# Fitting a Helical Minibinder to a Greasy and Charged Peptidase Surface

How can a small helical protein hold a surface that is oily in one stretch and positively charged in another? Oily side chains want partners that shut out water, while charged ones want opposite charges or hydrogen bonds. A good binder has to satisfy both along the same few helices.

The target is a peptidase from an unclassified Mesorhizobium, and the sequence used may be only one domain of it. The binder is a 92-residue minibinder that meets it with two helices.

Target sequence: MPSAIQKNWEVFLAGVSAHEKVHGATIVDMARRIEAATVGLTVPDDPKCSKIRVEMTKRLSALSQAQRQASRDFDRVELGQGGNLQKLILALVNGG

Starting binder sequence: SIEILNVLIEFLKVFIEYEENMLKYIKEWKKMIKKLEEKAKKEGNEEKLKRVEMLKKFAKGKSKEVKEELKELKKELEKIKKELEKEKKKNN

In silico complex, binder last:
Amino acid sequence: MPSAIQKNWEVFLAGVSAHEKVHGATIVDMARRIEAATVGLTVPDDPKCSKIRVEMTKRLSALSQAQRQASRDFDRVELGQGGNLQKLILALVNGG
Amino acid sequence: SIEILNVLIEFLKVFIEYEENMLKYIKEWKKMIKKLEEKAKKEGNEEKLKRVEMLKKFAKGKSKEVKEELKELKKELEKIKKELEKEKKKNN
Repeated sequence: MPSAIQKNWEVFLAGVSAHEKVHGATIVDMARRIEAATVGLTVPDDPKCSKIRVEMTKRLSALSQAQRQASRDFDRVELGQGGNLQKLILALVNGG
Repeated sequence: SIEILNVLIEFLKVFIEYEENMLKYIKEWKKMIKKLEEKAKKEGNEEKLKRVEMLKKFAKGKSKEVKEELKELKKELEKIKKELEKEKKKNN
């Protein structure tokens, strides 16, 4: 039978993994948003395709910045008072 | 193409910031672990001290892994930026 320490450790690792998977999901969501914002995009009066490149770069950057901000905000909540990252450490050390 | 390279650059920025944020929270975890260690020592609680030691090893190992991954991500970002500049010169 696994020890109480081993069981508590497995719960801790699962919690860290779940936190990391939220970050992974936001990256996948950003990839879908990039597709939605760029596939089929056209810009009128753009014979050299210079305007569409500027617009695509702008949209890519905005989506990347929004994802990075969401990731920072999530970690601030998770690491803050009563957040899941704090709870994981306390639960491991205190046995539950 | 220029478009593909720009997408890769933005994803690399996302991964780099994720890794940098992870180093920040490991640093905060280390502060918390230190406080828990001092409390467990005052209580004479050997079981808590064992659990604290497991956490210290985890944080050290994770920090090393993240630093190595961050180094490789930054190297790849610089490679892709150079390729982007090369493609821009082809289109001028």

On binder helix 1, F11 and V14 sit against target residues such as I27 and M30, while E10 and E17 pair with the target's arginines R68 and R72. Further along, W29 and M32 reach target I89. On binder helix 2, L55 and F58 cover target F12, and R51 hydrogen-bonds to target N8 and to the backbone of L92. Every structure and binding effect described here is a computed estimate, and only experiments could confirm it.

Each variant below starts from the best design so far and replaces it only if predicted to be better.

## N6K and E10D

Together, N6K and E10D are likely, relative to the best design so far, to be strongly detrimental to binding the target. The design stays unchanged. N6 makes only light contact with target T57 and L60, and K6 has no lasting contact. E10 packs on L60 and S64, hydrogen-bonds to S64 and forms a salt bridge with R68. D10 packs on S61 and keeps only a hydrogen bond from its own backbone to S64. The shorter acid probably fails to reach R68, but the pair cannot show which mutation costs more.

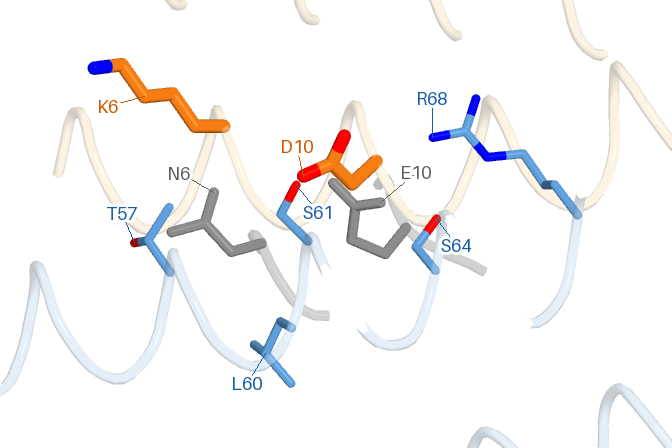
Close-up of E10D and N6K, with the old side chains in gray, the new ones in orange and target residues T57, L60, S61, S64 and R68 in blue. Dashes in these pictures mark polar contacts in a single prediction; only those that persist from model to model count as bonds in the text.

## L55D

For the binder in complex with the target, the L55D variant is predicted to be a strongly affinity-reducing change, and it is not kept. L55, on helix 2, packs on target F12, I89 and L92. The model finds no reliable placement for the variant, so D55's contacts cannot be read. A likely reason for the predicted loss is that a negative charge is poorly suited to such an oily setting.

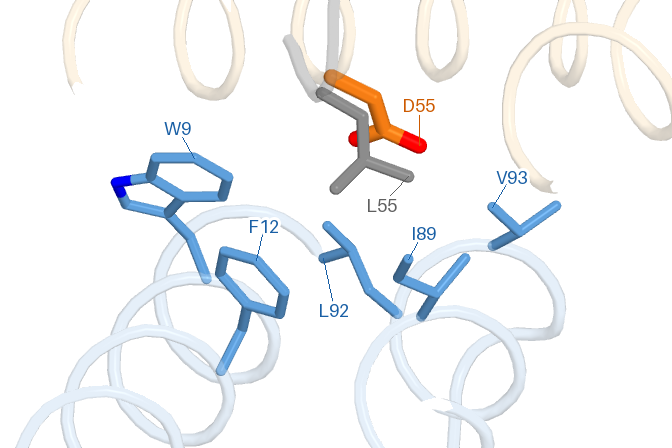
Close-up of L55D, the variant laid onto the earlier design's pose, with target residues W9, F12, I89, L92 and V93.

## Y25V and L36I

Entry Y25V with L36I, predicted effect: neutral for binding, so the best design so far remains. Y25 packs on target L79 and L85, and the smaller V25 still does. L36 touches L90 and V93, whereas I36 keeps only V93. Since all the side chains involved can make nonpolar contacts, the swaps plausibly preserve enough of the packing.

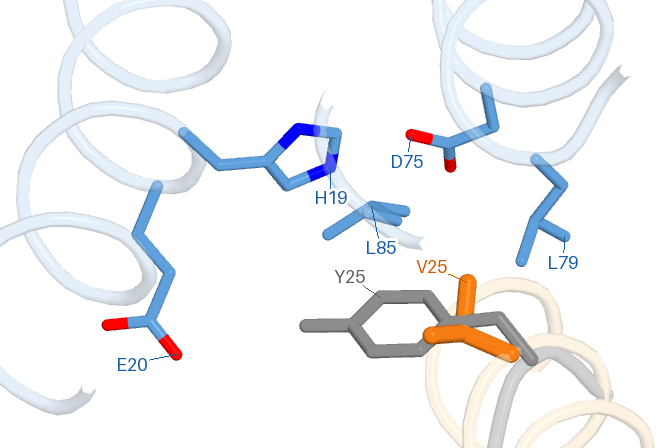
Close-up of Y25V, with target residues H19, E20, D75, L79 and L85.

## E17D

The single mutation E17D is likely, relative to the best design so far, to be beneficial for binding the target. It is carried forward. E17 packs on target R68 and R72 and forms salt bridges with both. D17 still packs on both but keeps only the R72 salt bridge. Nearby, W29 gains a side-chain hydrogen bond to the backbone of L79, though it loses its packing on F12. The shorter acid may suit R72 well enough while E10 continues to pair with R68, but the contacts alone do not settle why fewer salt bridges score as a predicted gain.

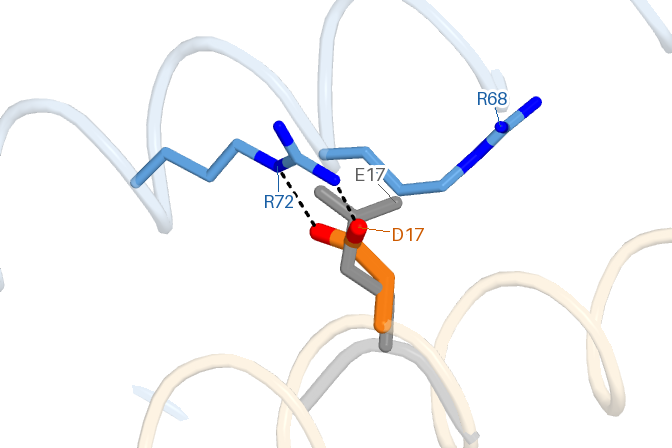
Close-up of E17D, with target residues R68 and R72.

## F15Y and M32R

For the binder in complex with the target, the F15Y and M32R variant is predicted to be a strongly affinity-reducing change. The best design so far stands. F15 packs on target I27, and M32 packs on Q86, I89 and L90. No dependable pose emerges for the variant, so its new contacts are unknown. The positive charge of R32 near I89 and L90 is a plausible problem, but the added hydroxyl of Y15 could also contribute.

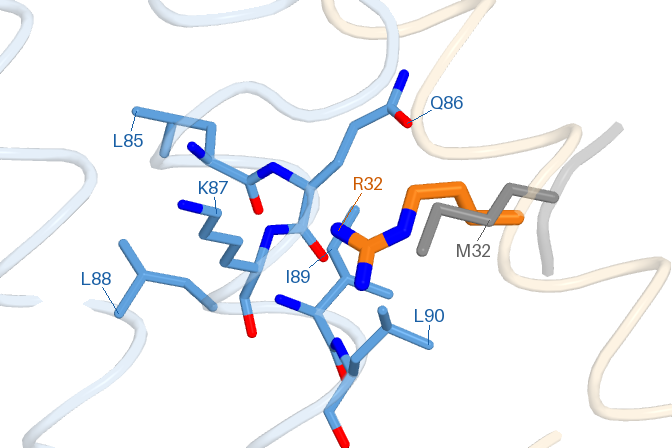
Close-up of M32R, the variant laid onto the earlier design's pose, with target residues L85, Q86, K87, L88, I89 and L90.

## R51E and F58W

Entry R51E with F58W, predicted effect: strongly unfavorable for binding, and neither mutation is kept. R51 packs on target I5 and V93, and its side chain hydrogen-bonds to N8 and to the backbone of L92. E51 is left with only glancing contacts there. F58 packs on W9, F12, L13 and V16, and W58 loses F12. Reversing the charge at position 51 probably removes useful hydrogen bonds, but the larger ring at position 58 may also carry a cost.

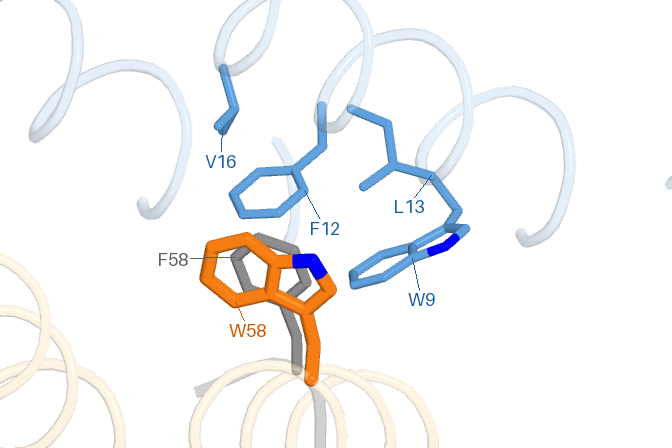
Close-up of F58W, with target residues W9, F12, L13 and V16.

## E10R and M32N

Paired, E10R and M32N are likely, relative to the best design so far, to be strongly detrimental to binding the target. The design does not change. E10 is the residue that bonds to target S64 and R68, while M32 covers Q86, I89 and L90. The variant has no trustworthy modelled pose. R10 would probably repel R68, and N32 would bring a polar group to an oily contact, so either change could be to blame.

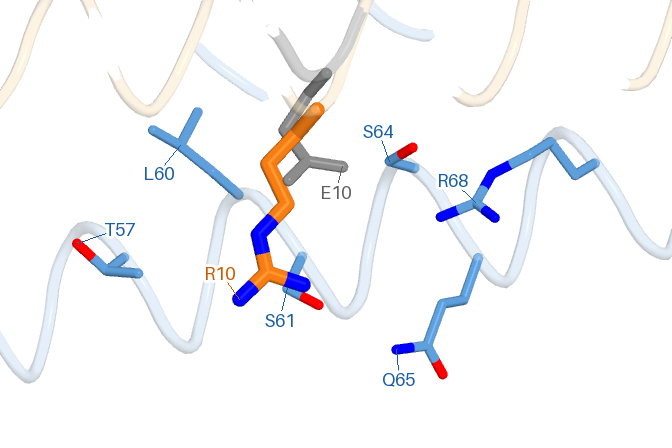
Close-up of E10R, the variant laid onto the earlier design's pose, with target residues T57, L60, S61, S64, Q65 and R68.

## F15W and N21E

For the binder in complex with the target, the F15W and N21E variant is predicted to be a strongly affinity-reducing change, and it is set aside. F15 packs on target I27, while N21 hydrogen-bonds to D75. Again the model gives no pose firm enough to read contacts from. E21 would place a second negative charge near D75, which probably disfavors binding, though the bulk of W15 may matter as well.

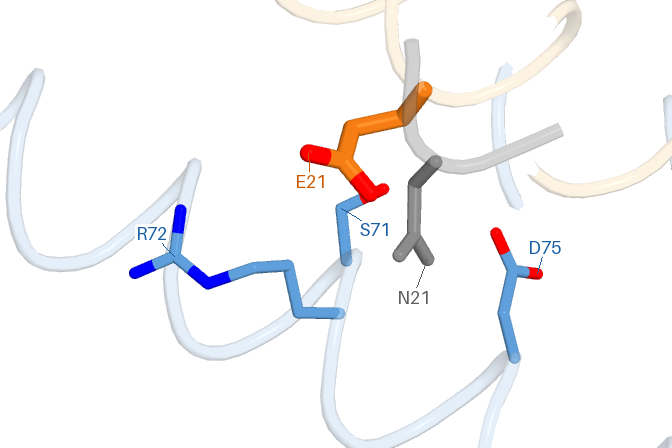
Close-up of N21E, with target residues S71, R72 and D75.

## E3D

Entry E3D, predicted effect: neutral for binding. The best design so far is retained. Near the start of helix 1, E3 forms a salt bridge with target R53. D3 keeps that salt bridge and also packs on M56. With the negative charge preserved, losing one carbon of length appears to matter little here.

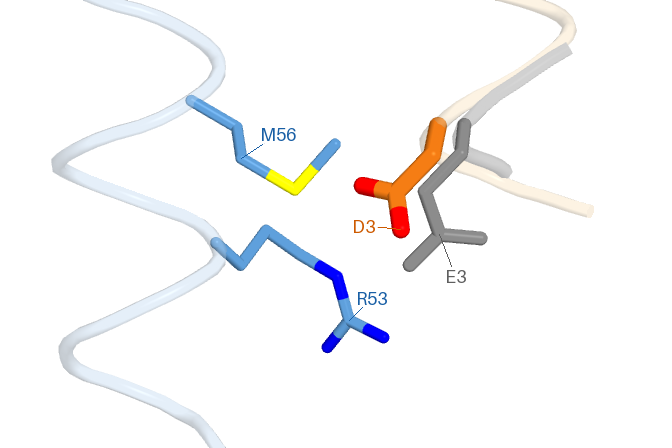
Close-up of E3D, with target residues R53 and M56.

## L55M

The mutation L55M is likely, relative to the best design so far, to be strongly detrimental to binding the target, so L55 stays. L55 packs on target F12, I89 and L92. The variant has no reliable modelled pose, so the contacts do not explain the predicted loss. Because methionine is also nonpolar, oiliness alone seems insufficient here, and the shape of leucine may matter.

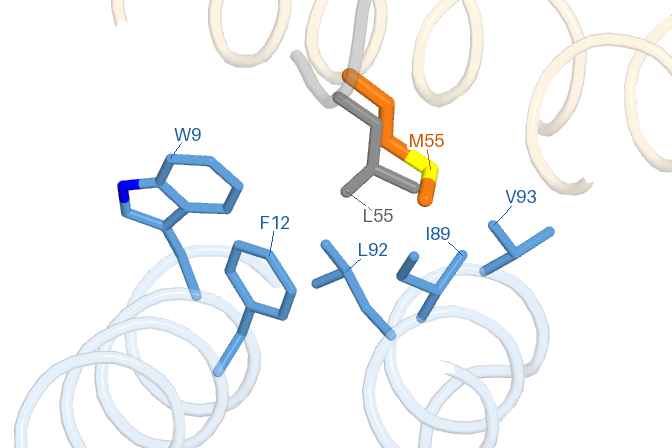
Close-up of L55M, the variant laid onto the earlier design's pose, with target residues W9, F12, I89, L92 and V93.

## N6M and Y18Q

For the binder in complex with the target, the N6M and Y18Q variant is predicted to be an affinity-enhancing change, and both mutations are carried forward. N6 only grazes target T57 and L60, while M6 packs on both and on M56. Y18 packs on H23, and Q18 keeps that contact while adding a hydrogen bond to S71. E3 loses its salt bridge with R53 along the way. Added nonpolar contact at position 6 is a plausible source of the predicted gain, but the two contributions cannot be separated.

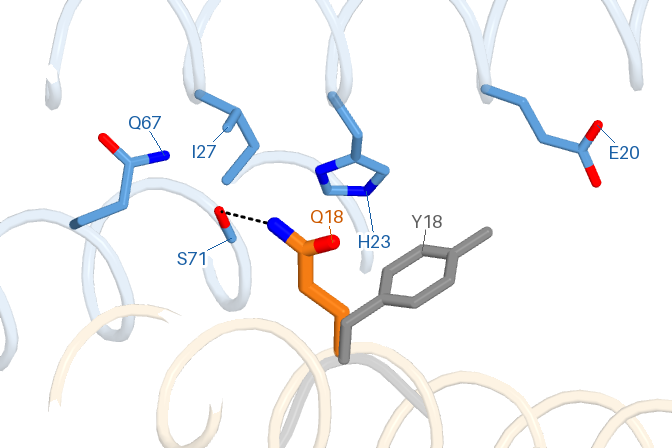
Close-up of Y18Q, with target residues E20, H23, I27, Q67 and S71.

## M32F and K88I

Entry M32F with K88I, predicted effect: neutral for binding, so the best design so far is unchanged. M32 packs on target Q86, I89 and L90, and F32 keeps the first two. K88, late in helix 2, has no lasting target contact, and I88 only brushes R53. Phenylalanine probably works as a stand-in because it is also large and nonpolar.

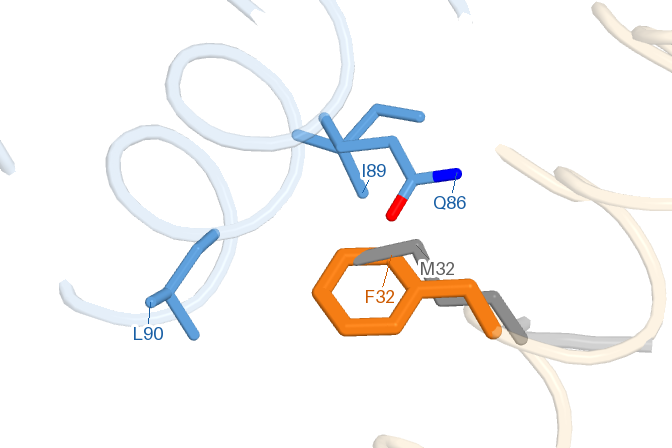
Close-up of M32F from the variant with K88I, with target residues Q86, I89 and L90.

## M32F and K74Q

This pairing of M32F with K74Q is likely, relative to the best design so far, to be neutral for binding the target, and it is not adopted. F32 again packs on target Q86 and I89 but not L90, and L36 also lets go of L90. Position 74 has no steady target contact before or after, which fits the lack of any visible effect from its lost charge.

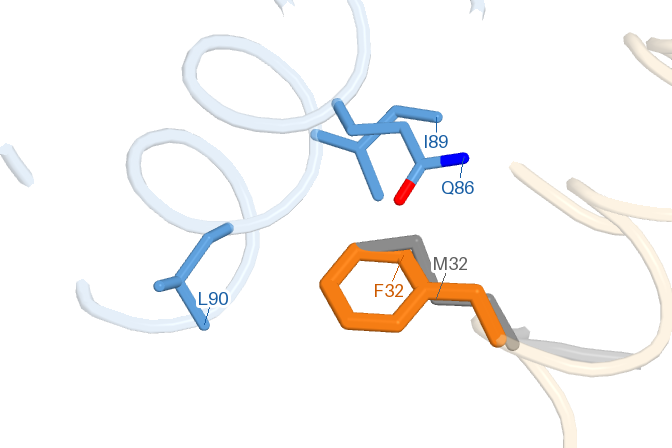
Close-up of M32F from the variant with K74Q, with target residues Q86, I89 and L90.

## K48L and F58W

For the binder in complex with the target, the K48L and F58W variant is predicted to be a strongly affinity-reducing change. The best design so far remains in place. K48 packs on target V93 and hydrogen-bonds to N94, and L48 keeps only the packing. W58 holds W9 and F12 but loses L13 and V16. Leucine's side chain cannot hydrogen-bond, which may explain part of the predicted loss, with the bulkier W58 another candidate.

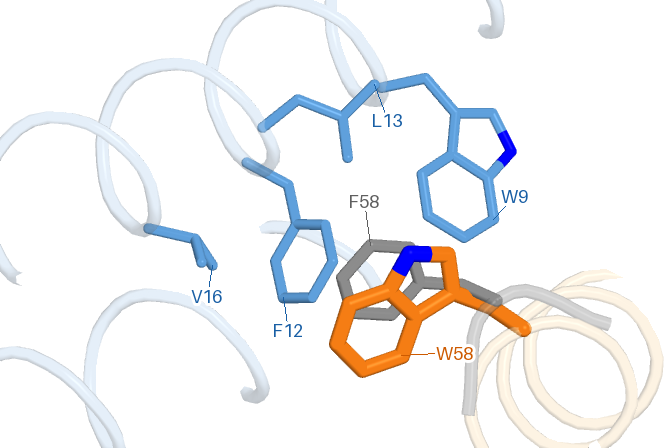
Close-up of F58W from the variant with K48L, with target residues W9, F12, L13 and V16.

## M32F and V52I

Entry M32F with V52I, predicted effect: neutral for binding, and the design is not updated. F32 here packs on all three of M32's partners, target Q86, I89 and L90. I52 keeps V52's contact with V93. Both mutations exchange one nonpolar side chain for another, which probably explains the small effect.

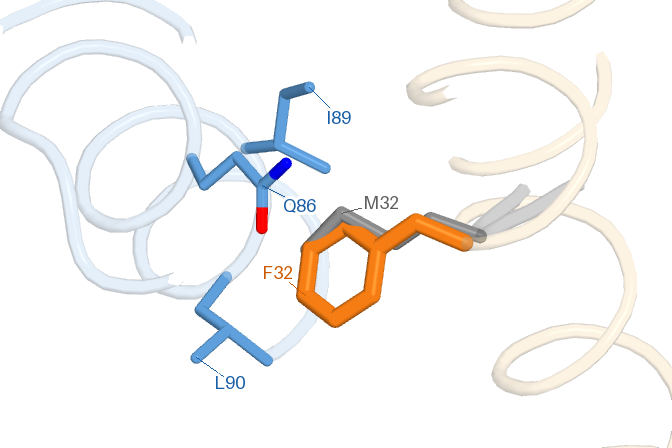
Close-up of M32F from the variant with V52I, with target residues Q86, I89 and L90.

## N91S

On its own, N91S is likely, relative to the best design so far, to be neutral for binding the target, so N91 stays. Near the end of helix 2, N91 lightly touches target R53, whereas S91 hydrogen-bonds to it. One polar contact at this edge seems to add little.

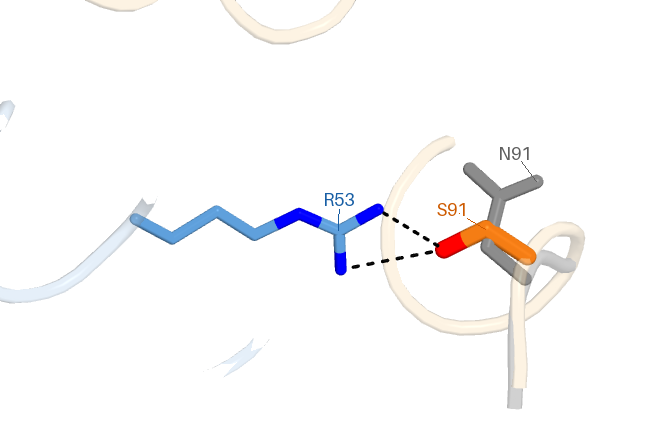
Close-up of N91S, with target residue R53.

## I2V and Q18N

For the binder in complex with the target, the I2V and Q18N variant is predicted to be an affinity-neutral change, and it is not carried forward. V2 still packs on target R53, as I2 does. N18 loses Q18's hydrogen bond to S71 and touches H23 only lightly, probably because its side chain is shorter. That bond therefore may not be essential, unless another change offsets its loss.

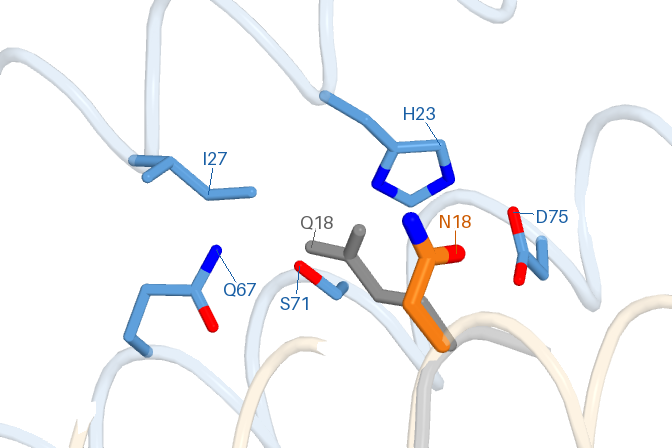
Close-up of Q18N, with target residues H23, I27, Q67, S71 and D75.

## The overall best design

The overall best design carries N6M, E17D and Y18Q, and is predicted to bind far better than the starting design.

Final binder sequence: SIEILMVLIEFLKVFIDQEENMLKYIKEWKKMIKKLEEKAKKEGNEEKLKRVEMLKKFAKGKSKEVKEELKELKKELEKIKKELEKEKKKNN

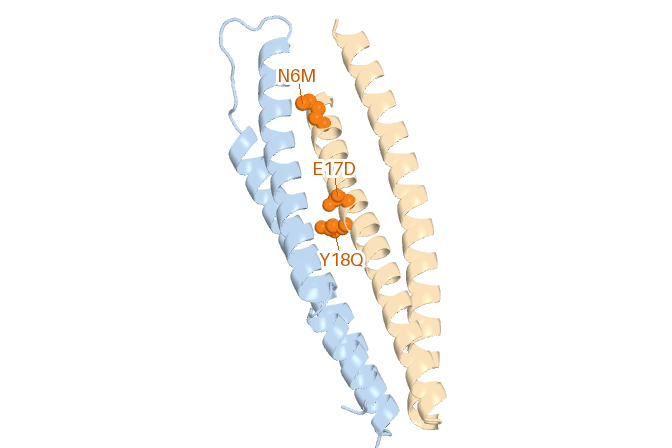
The whole final complex, with the target in pale blue, the binder in pale orange and the side chains that differ from the start as orange spheres.

## What this target wants from a binder

The predictions favor a nonpolar core flanked by well-placed charges. The clearest core position is 55, where leucine faces target W9, F12, I89 and L92. Both aspartate and methionine, each tested alone, are predicted to be much worse, so the advice is to leave leucine in place. Phenylalanine looks preferable at positions 15 and 58, but the larger or more polar aromatics tried there always came with a second mutation. Position 32 wants a large nonpolar side chain: phenylalanine is tolerated in three pairings, while arginine and asparagine appear only in variants predicted to fare much worse.

For charge, the predictions favor glutamate at position 10, facing target S64 and R68, and aspartate at position 17, facing R72. Only the second preference is isolated by a single mutation. Arginine at 51 and lysine at 48 offer hydrogen bonds near the target's end, and losing them is a suspected cost. Methionine at 6 and glutamine at 18 arrive together in a design predicted to be better, so their separate worth remains open.

Other positions are more forgiving. Position 3 accepts either acid, and modest nonpolar swaps at 25, 36 and 52 show no clear cost in their pairings. The main things to avoid, as far as the predictions go, are charge in the oily core, positive charge facing the target's arginines, and the assumption that every added hydrogen bond will raise the predicted affinity.